# Editing a minibinder against a cupin type-2 domain-containing protein

The target was a cupin type-2 domain-containing protein from unclassified Candidatus Rokubacteria, or possibly one domain of it.

Target sequence: MKIRVRDRVAYQPDRMAKIALAATSRVQLDLYCVAPGQEQKPHTHADQDKVYLVLEGEGRFTVGEAQDRLRSGEAIVAPAGTPHGLVNDGPAPLLVLVVVTPPPPHA

Starting binder sequence: SNEAEEEAFDRFIEAVMELVMELSRALEKIPPKDREARLEAIEDFLDQLEEAVDDYERELRAAR

Backbone model:
């Protein structure tokens, strides 16, 4: 599977961008483009596991009660039933690759 | 060089995509309600991802 991630990068002024890159019946792959100050507010998935991988930049990630600062090459898992979110509290753009399994129920 | 760094990034993304597809194939063989087996497949994916990241960082260092 070939995906040119940099050709898909797009930032929005009002909210972070979620860009669908690929999907199978078992996995959804998204790119989050998070401009400075943007966030994914904490939320919980009852039946989905999520992996965040930082491709560029850095951000503050919340999983459960823990907060971790992740930078390029670092990943964190949000298991099903665990509250999670992220914020770009720095000055540079943040690119995050996101694996969700199983895929969200919305089509 | 910038071109060498871009090629390293592209190779890294290709490696990650292959790992995502391997995870998807592994999950096809696991009953959806078997949480323990699914988390184990994700952990295997993360172990391989760590290797791919290490390779990528090594290539970046060589390209600079």
């Amino acid at each position: 599977m070939k995906i040119r991630v940099r050709d898909r990068v797009a930032y929005q002024p009002d909210r972070m961008a979620k860009i669908a890159l690929a999907a199978t019946s078992r996995v959804q792959l998204d790119l989050y483009c998070v401009a400075p100050g943007q966030e994914q507010k904490p939320h919980t998935h009852a039946d989905q596991d999520k992996v965040y991988l930082v491709l560029e930049g850095e951000g503050r990630f919340t999983v459960g009660e823990a907060q971790d600062r992740l930078r390029s090459g670092e990943a964190i898992v949000a298991p099903a039933g665990t509250p999670h979110g992220l914020v770009n509290d720095g000055p540079a753009p943040l690119l995050v690759l996101v694996v969700v399994t199983p895929p969200p129920p919305h089509a | 060089s910038n071109e060498a760094e871009e090629e390293a990034f592209d190779r890294f993304i290709e490696a990650v995509m292959e790992l995502v597809m391997e995870l998807s194939r592994a999950l096809e063989k696991i009953p959806p309600k078997d949480r323990e087996a699914r988390l184990e497949a994700i952990e295997d994916f993360l172990d391989q991802l760590e290797e791919a990241v290490d390779d990528y960082e090594r290539e970046l260092r060589a390209a600079r």

Nothing here was measured: all structures and outcomes are computed predictions.

## Round 1

Changing binder Met21 to Gln and Phe45 to Met sharply reduced predicted binding. In the first helix, Met21 had rested against target Thr24; in the second, Phe45 had grazed target Val51 and Val99. Neither replacement held a steady contact, suggesting a loss of useful nonpolar packing. The starting design remained the parent.

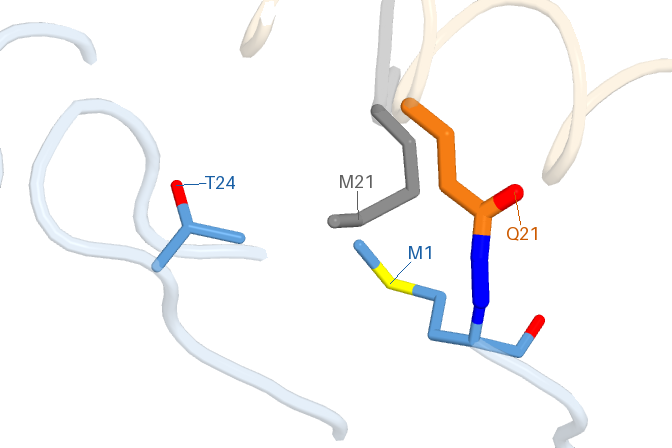
Met21 to Gln beside target Met1 and Thr24, with the old side chain gray, the new one orange and target residues blue. In every panel, a dashed line is a polar contact in that particular model; the text follows the consensus of the predictions, so the two can differ.

## Round 2

With binder edits Ser24 to Trp and Arg35 to Ala, predicted affinity fell steeply. Ser24 had hydrogen-bonded to target Thr24, and Arg35 had formed a salt bridge with target Asp49. The variant could not be placed reliably. Crowding by tryptophan or the missing charge could have been responsible.

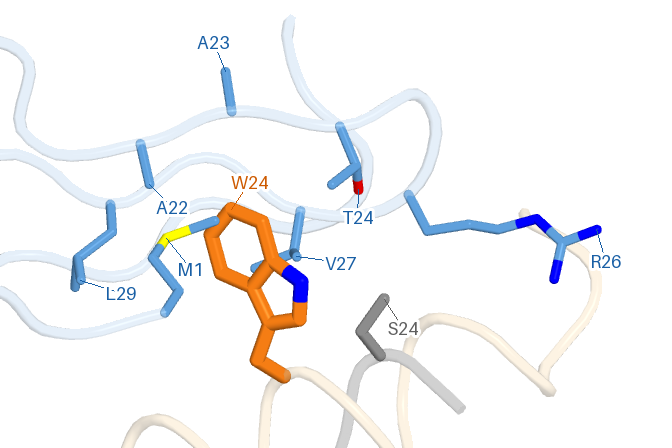
Ser24 to Trp near target Thr24, Arg26 and Val27.

## Round 3

The binder carrying Met21 to Leu and Arg35 to Val ranked far worse than the parent. Its binding position was uncertain. Valine could not reproduce the salt bridge to target Asp49, and branched leucine may have fitted target Thr24 less well than flexible methionine.

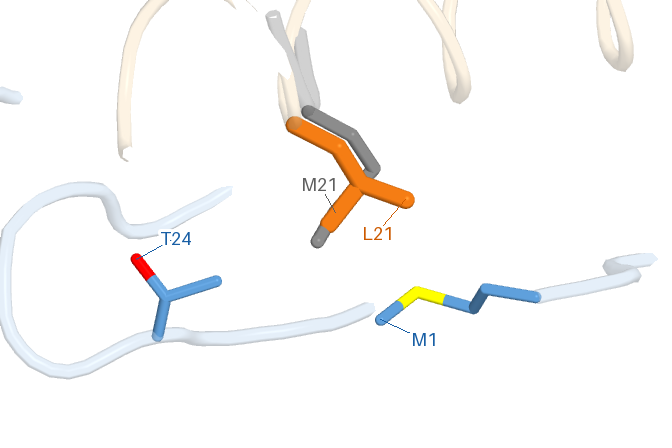
Met21 to Leu near target Met1 and Thr24.

## Round 4

Editing Phe9 to Tyr and Phe12 to Leu in the binder's first helix was expected to reduce affinity greatly. Phe9 had lain against target Val5, Arg6 and Leu55, while Phe12 had brushed Leu53 and Leu55. No dependable arrangement emerged; an added hydroxyl or a missing ring may have suited this largely nonpolar patch poorly.

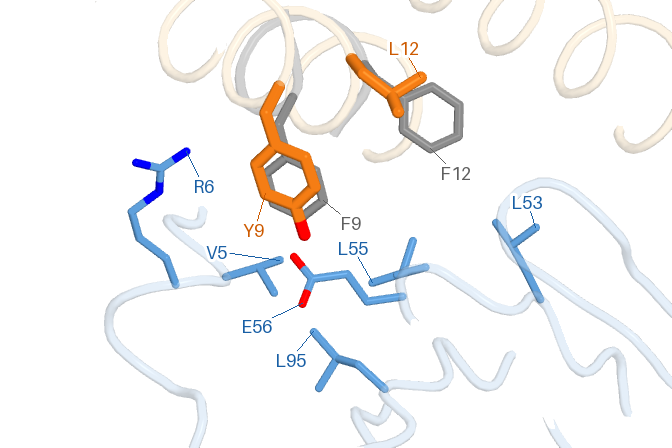
Phe9 to Tyr and Phe12 to Leu with target Val5, Arg6, Leu53 and Leu55.

## Round 5

Binder edits Ile13 to Ala and Leu46 to Asn gave a much weaker predicted binder. Ala13 still reached target Val5 but lost Leu55, and polar Asn46 only skimmed target Val77, where leucine had packed. Gains elsewhere, including a salt bridge from binder Asp10 to target Arg6, apparently could not offset the thinner hydrophobic contact.

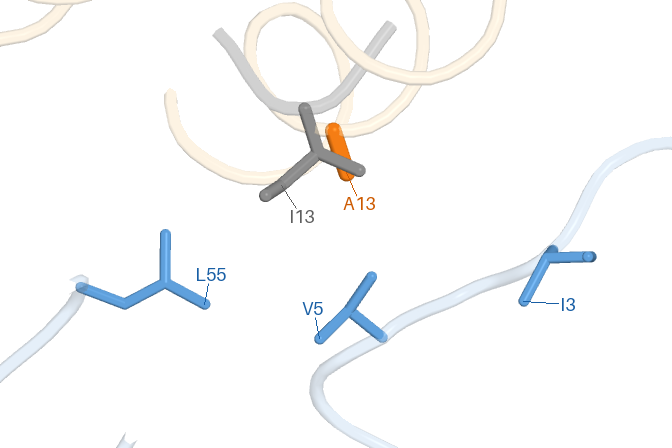
Ile13 to Ala among target Ile3, Val5 and Leu55.

## Round 6

After binder edits Asp10 to Ser and Leu49 to Arg, predicted binding was essentially unchanged. Position 10 stayed marginal to the interface. Arg49 kept contact with target Leu53, added Ala75 and hydrogen-bonded to the Gly73 backbone, but binder Leu46 lost target Val77. Gains and losses may have balanced, and the parent was retained.

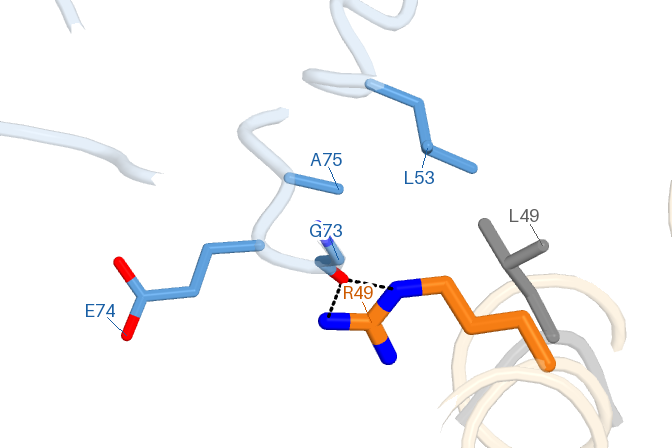
Leu49 to Arg with target Leu53, Gly73 and Ala75.

## Round 7

Changing Ile42 to Thr and Phe45 to Tyr in the binder's second helix lowered predicted affinity drastically. Ile42 had leaned on target Asp49 and Thr101, with Phe45 near target Val51 and Val99. The complex could not be modelled confidently; both edits added hydroxyls, which can be costly to bury without partners.

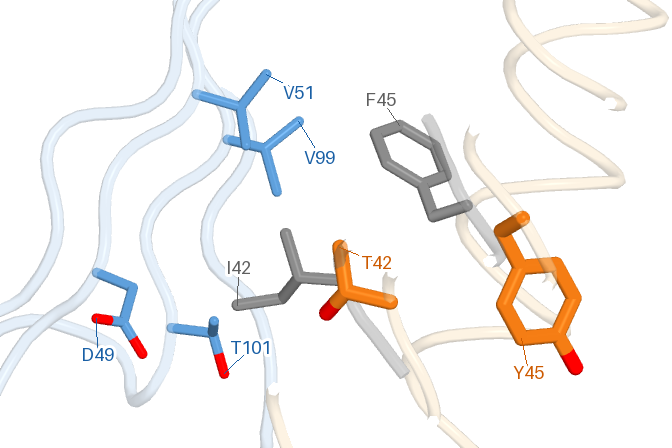
Ile42 to Thr and Phe45 to Tyr, overlaid on the parent's pose, with target Asp49, Val51, Val99 and Thr101.

## Round 8

With Arg35 to His and Leu46 to Arg, the binder ranked worse. His35 lost the salt bridge to target Asp49, although Arg46 lay along target Ala75 and Val77. Shorter and mostly neutral, histidine was plausibly a poor partner for aspartate, but its effect was not isolated.

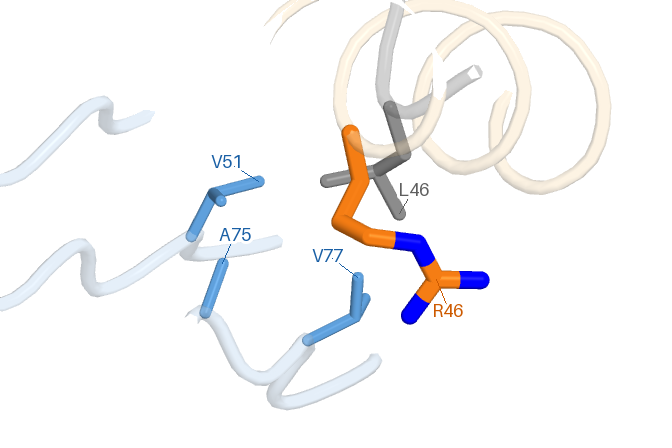
Leu46 to Arg beside target Val51, Ala75 and Val77.

## Round 9

Binder edits Ser24 to Tyr and Leu49 to Phe greatly reduced predicted binding. Ser24 had nestled against target Thr24 and Val27, and Leu49 against target Leu53. As with tryptophan at position 24, no reliable placement was found, hinting that this site had little room for a ring.

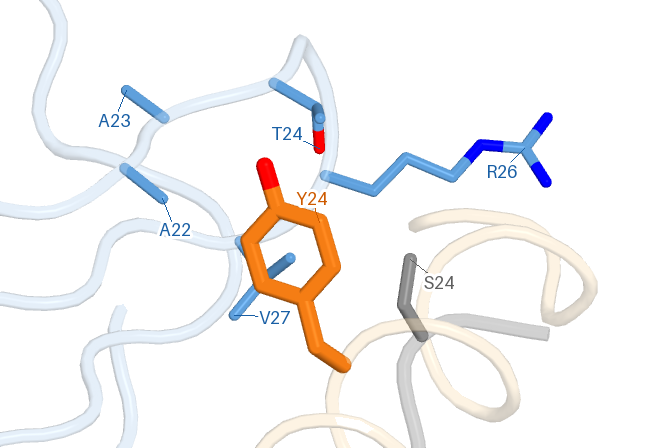
Ser24 to Tyr near target Thr24, Arg26 and Val27.

## Round 10

Binder edits Leu39 to Met and Leu49 to Phe raised predicted affinity. Leu39 had only grazed target Asp49, whereas Met39 reached Val77 and Pro79. Phe49 kept target Leu53 and spread onto Gly73 and Ala75. Broader nonpolar coverage by the second helix probably helped, although binder Leu46 lost target Val77. Both edits were carried forward in the new parent.

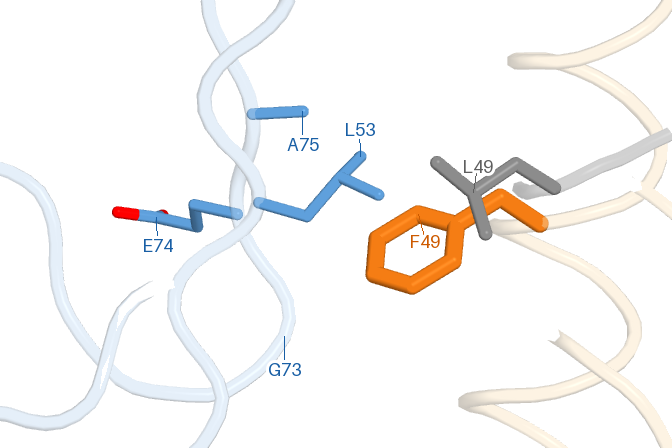
Leu49 to Phe with target Leu53, Gly73 and Ala75.

## Round 11

A variant with Val20 to Glu and Arg35 to Pro was expected to be a far weaker binder than the new parent. Its docking was unresolved. Glutamate brought charge to a position bordering nonpolar target Val27, Leu29 and Val99, while proline removed the salt bridge to target Asp49 and may have disturbed the helix.

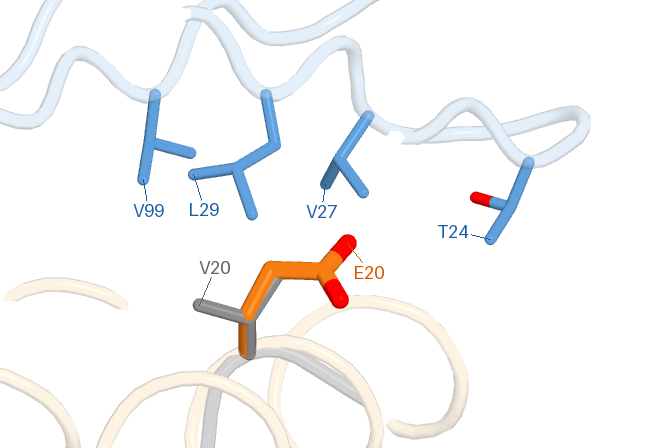
Val20 to Glu, overlaid on the parent's pose, near target Val27, Leu29 and Val99.

## Round 12

Changing binder Ser24 to Ile and Phe49 to Leu made predicted affinity fall sharply. Ile24 touched target Val27 but lacked the hydrogen bond to Thr24, and Leu49 retained only target Leu53. Binder Met17, Met21 and Leu27 also lost contacts, suggesting that the first helix had shifted.

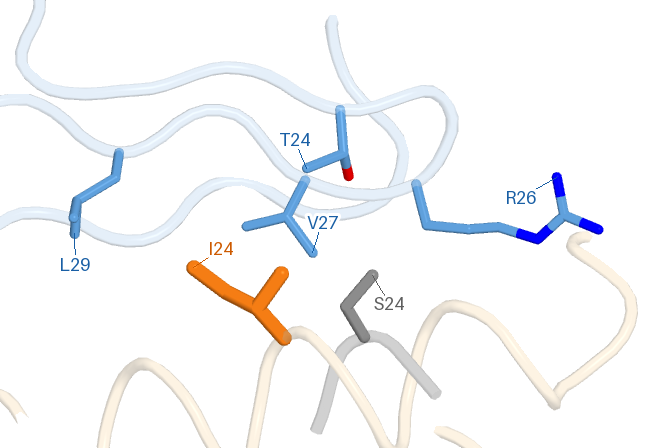
Ser24 to Ile beside target Thr24, Val27 and Leu29.

## Round 13

The binder with Met17 to Lys and Arg35 to Glu ranked far below the parent. Met17 had rested on target Ile3 and Leu29, whereas Lys17 scarcely reached Leu29. Glu35 lost the salt bridge to target Asp49. Both new charges were plausibly mismatched, one with a hydrophobic patch and the other with an acidic one.

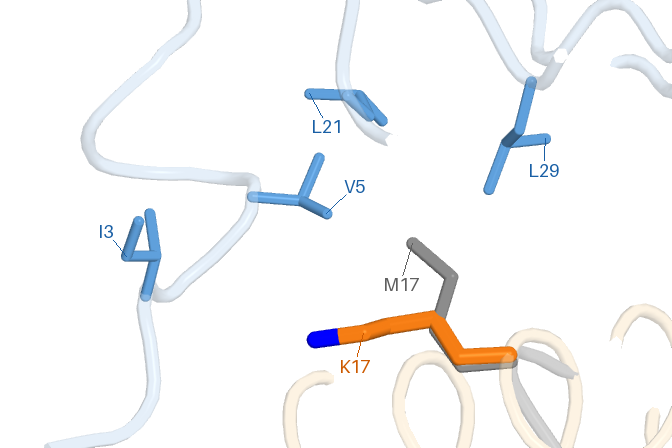
Met17 to Lys near target Ile3 and Leu29.

## Round 14

Following binder edits Glu14 to Gly and Arg35 to Tyr, predicted binding was much reduced. Glu14 had lightly touched target Lys2, and Arg35 had paired with target Asp49. No trustworthy complex emerged; glycine may have loosened the first helix, and tyrosine offered no positive charge.

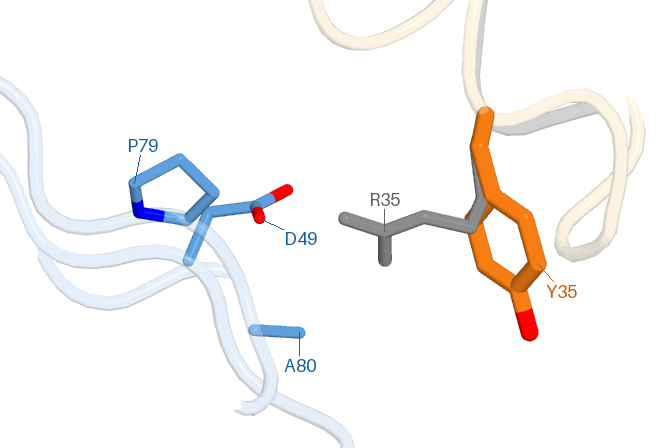
Arg35 to Tyr with target Asp49, Pro79 and Ala80.

## Round 15

Editing binder Phe9 to His and Val53 to Leu was expected to reduce affinity severely. Phe9 had contacted target Val5, and binder Val53 had sat against target Gly73. With the variant's placement uncertain, histidine's polarity and leucine's extra bulk remained only possible explanations.

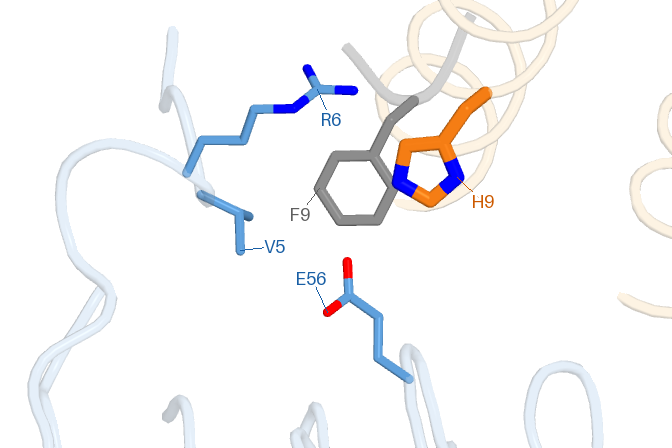
Phe9 to His near target Val5, Arg6 and Glu56.

## Round 16

With Glu14 to Thr and Glu28 to Met, the binder ranked far worse. Thr14 gave up a faint contact with target Lys2, while Met28 settled against target Arg26, which Glu28 had only brushed. These small contact changes did not explain so large a drop.

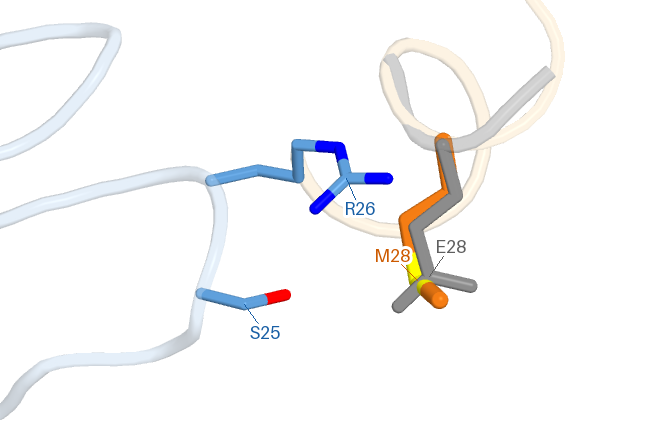
Glu28 to Met beside target Ser25 and Arg26.

## Round 17

Changing binder Ser24 to Asn and Ile30 to Leu improved predicted binding. Asn24 kept the hydrogen bond to target Thr24 and added bonds to Ser25 and the Arg26 backbone. Binder Met17, Val20 and Met21 also gained contact with target Met1.

An amide can both donate and accept hydrogen bonds, which probably suited this polar target loop. Binder loop position 30 made no stable contact before or after, though an indirect contribution remained possible. The variant, with both edits, became the parent.

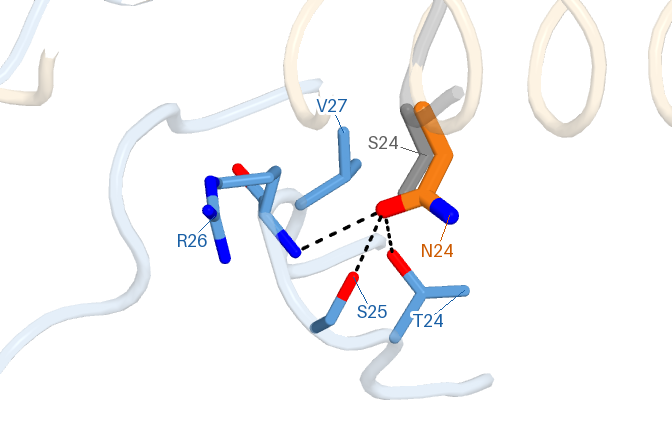
Ser24 to Asn with target Thr24, Ser25 and Arg26.

## Round 18

Binder edits Arg35 to His and Arg38 to Tyr caused a large fall in predicted affinity. In this parent, Arg35 had formed a salt bridge with target Asp47 and Arg38 with Asp49, and both had hydrogen-bonded to the target backbone. His35 made no lasting contact and Tyr38 only glancing ones, suggesting that this acidic region needed positive partners. The parent was kept.

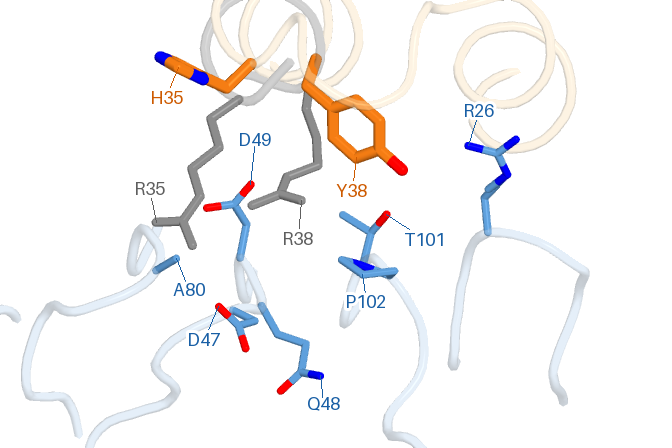
Arg38 to Tyr and Arg35 to His near target Asp47, Asp49 and Thr101.

## The final design and what the predictions favor

The best design came from round 17. It ranked better than the start and carried Ser24 to Asn, Ile30 to Leu, Leu39 to Met and Leu49 to Phe.

Final binder sequence: SNEAEEEAFDRFIEAVMELVMELNRALEKLPPKDREARMEAIEDFLDQFEEAVDDYERELRAAR

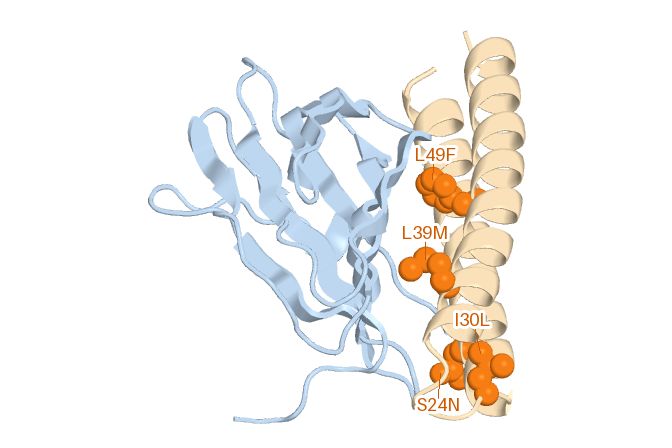
The final complex, with the target pale blue, the binder pale orange and side chains that differ from the start as orange spheres.

Because edits came in pairs, preferences at single positions are inferences. Along the binder's first helix, the predictions favor hydrophobic Phe9, Ile13, Met17 and Met21 against the target's N-terminal residues, Leu29 and Leu55. At binder position 24, they favor a compact hydrogen-bonding side chain, particularly asparagine, facing target Thr24 through Arg26.

Along the second helix, they favor Arg35 and Arg38 opposite target Asp47 and Asp49. Nonpolar binder residues follow: Met39 at target Val77 and Pro79, Ile42 at target Thr101, and Phe45 and Phe49 at target Leu53, although arginine appeared tolerated at binder position 49.

The predictions argue against aromatic or branched hydrophobic residues at binder position 24, against smaller or more polar side chains at the main hydrophobic contacts, and against removing the positive charges that face the target's aspartates.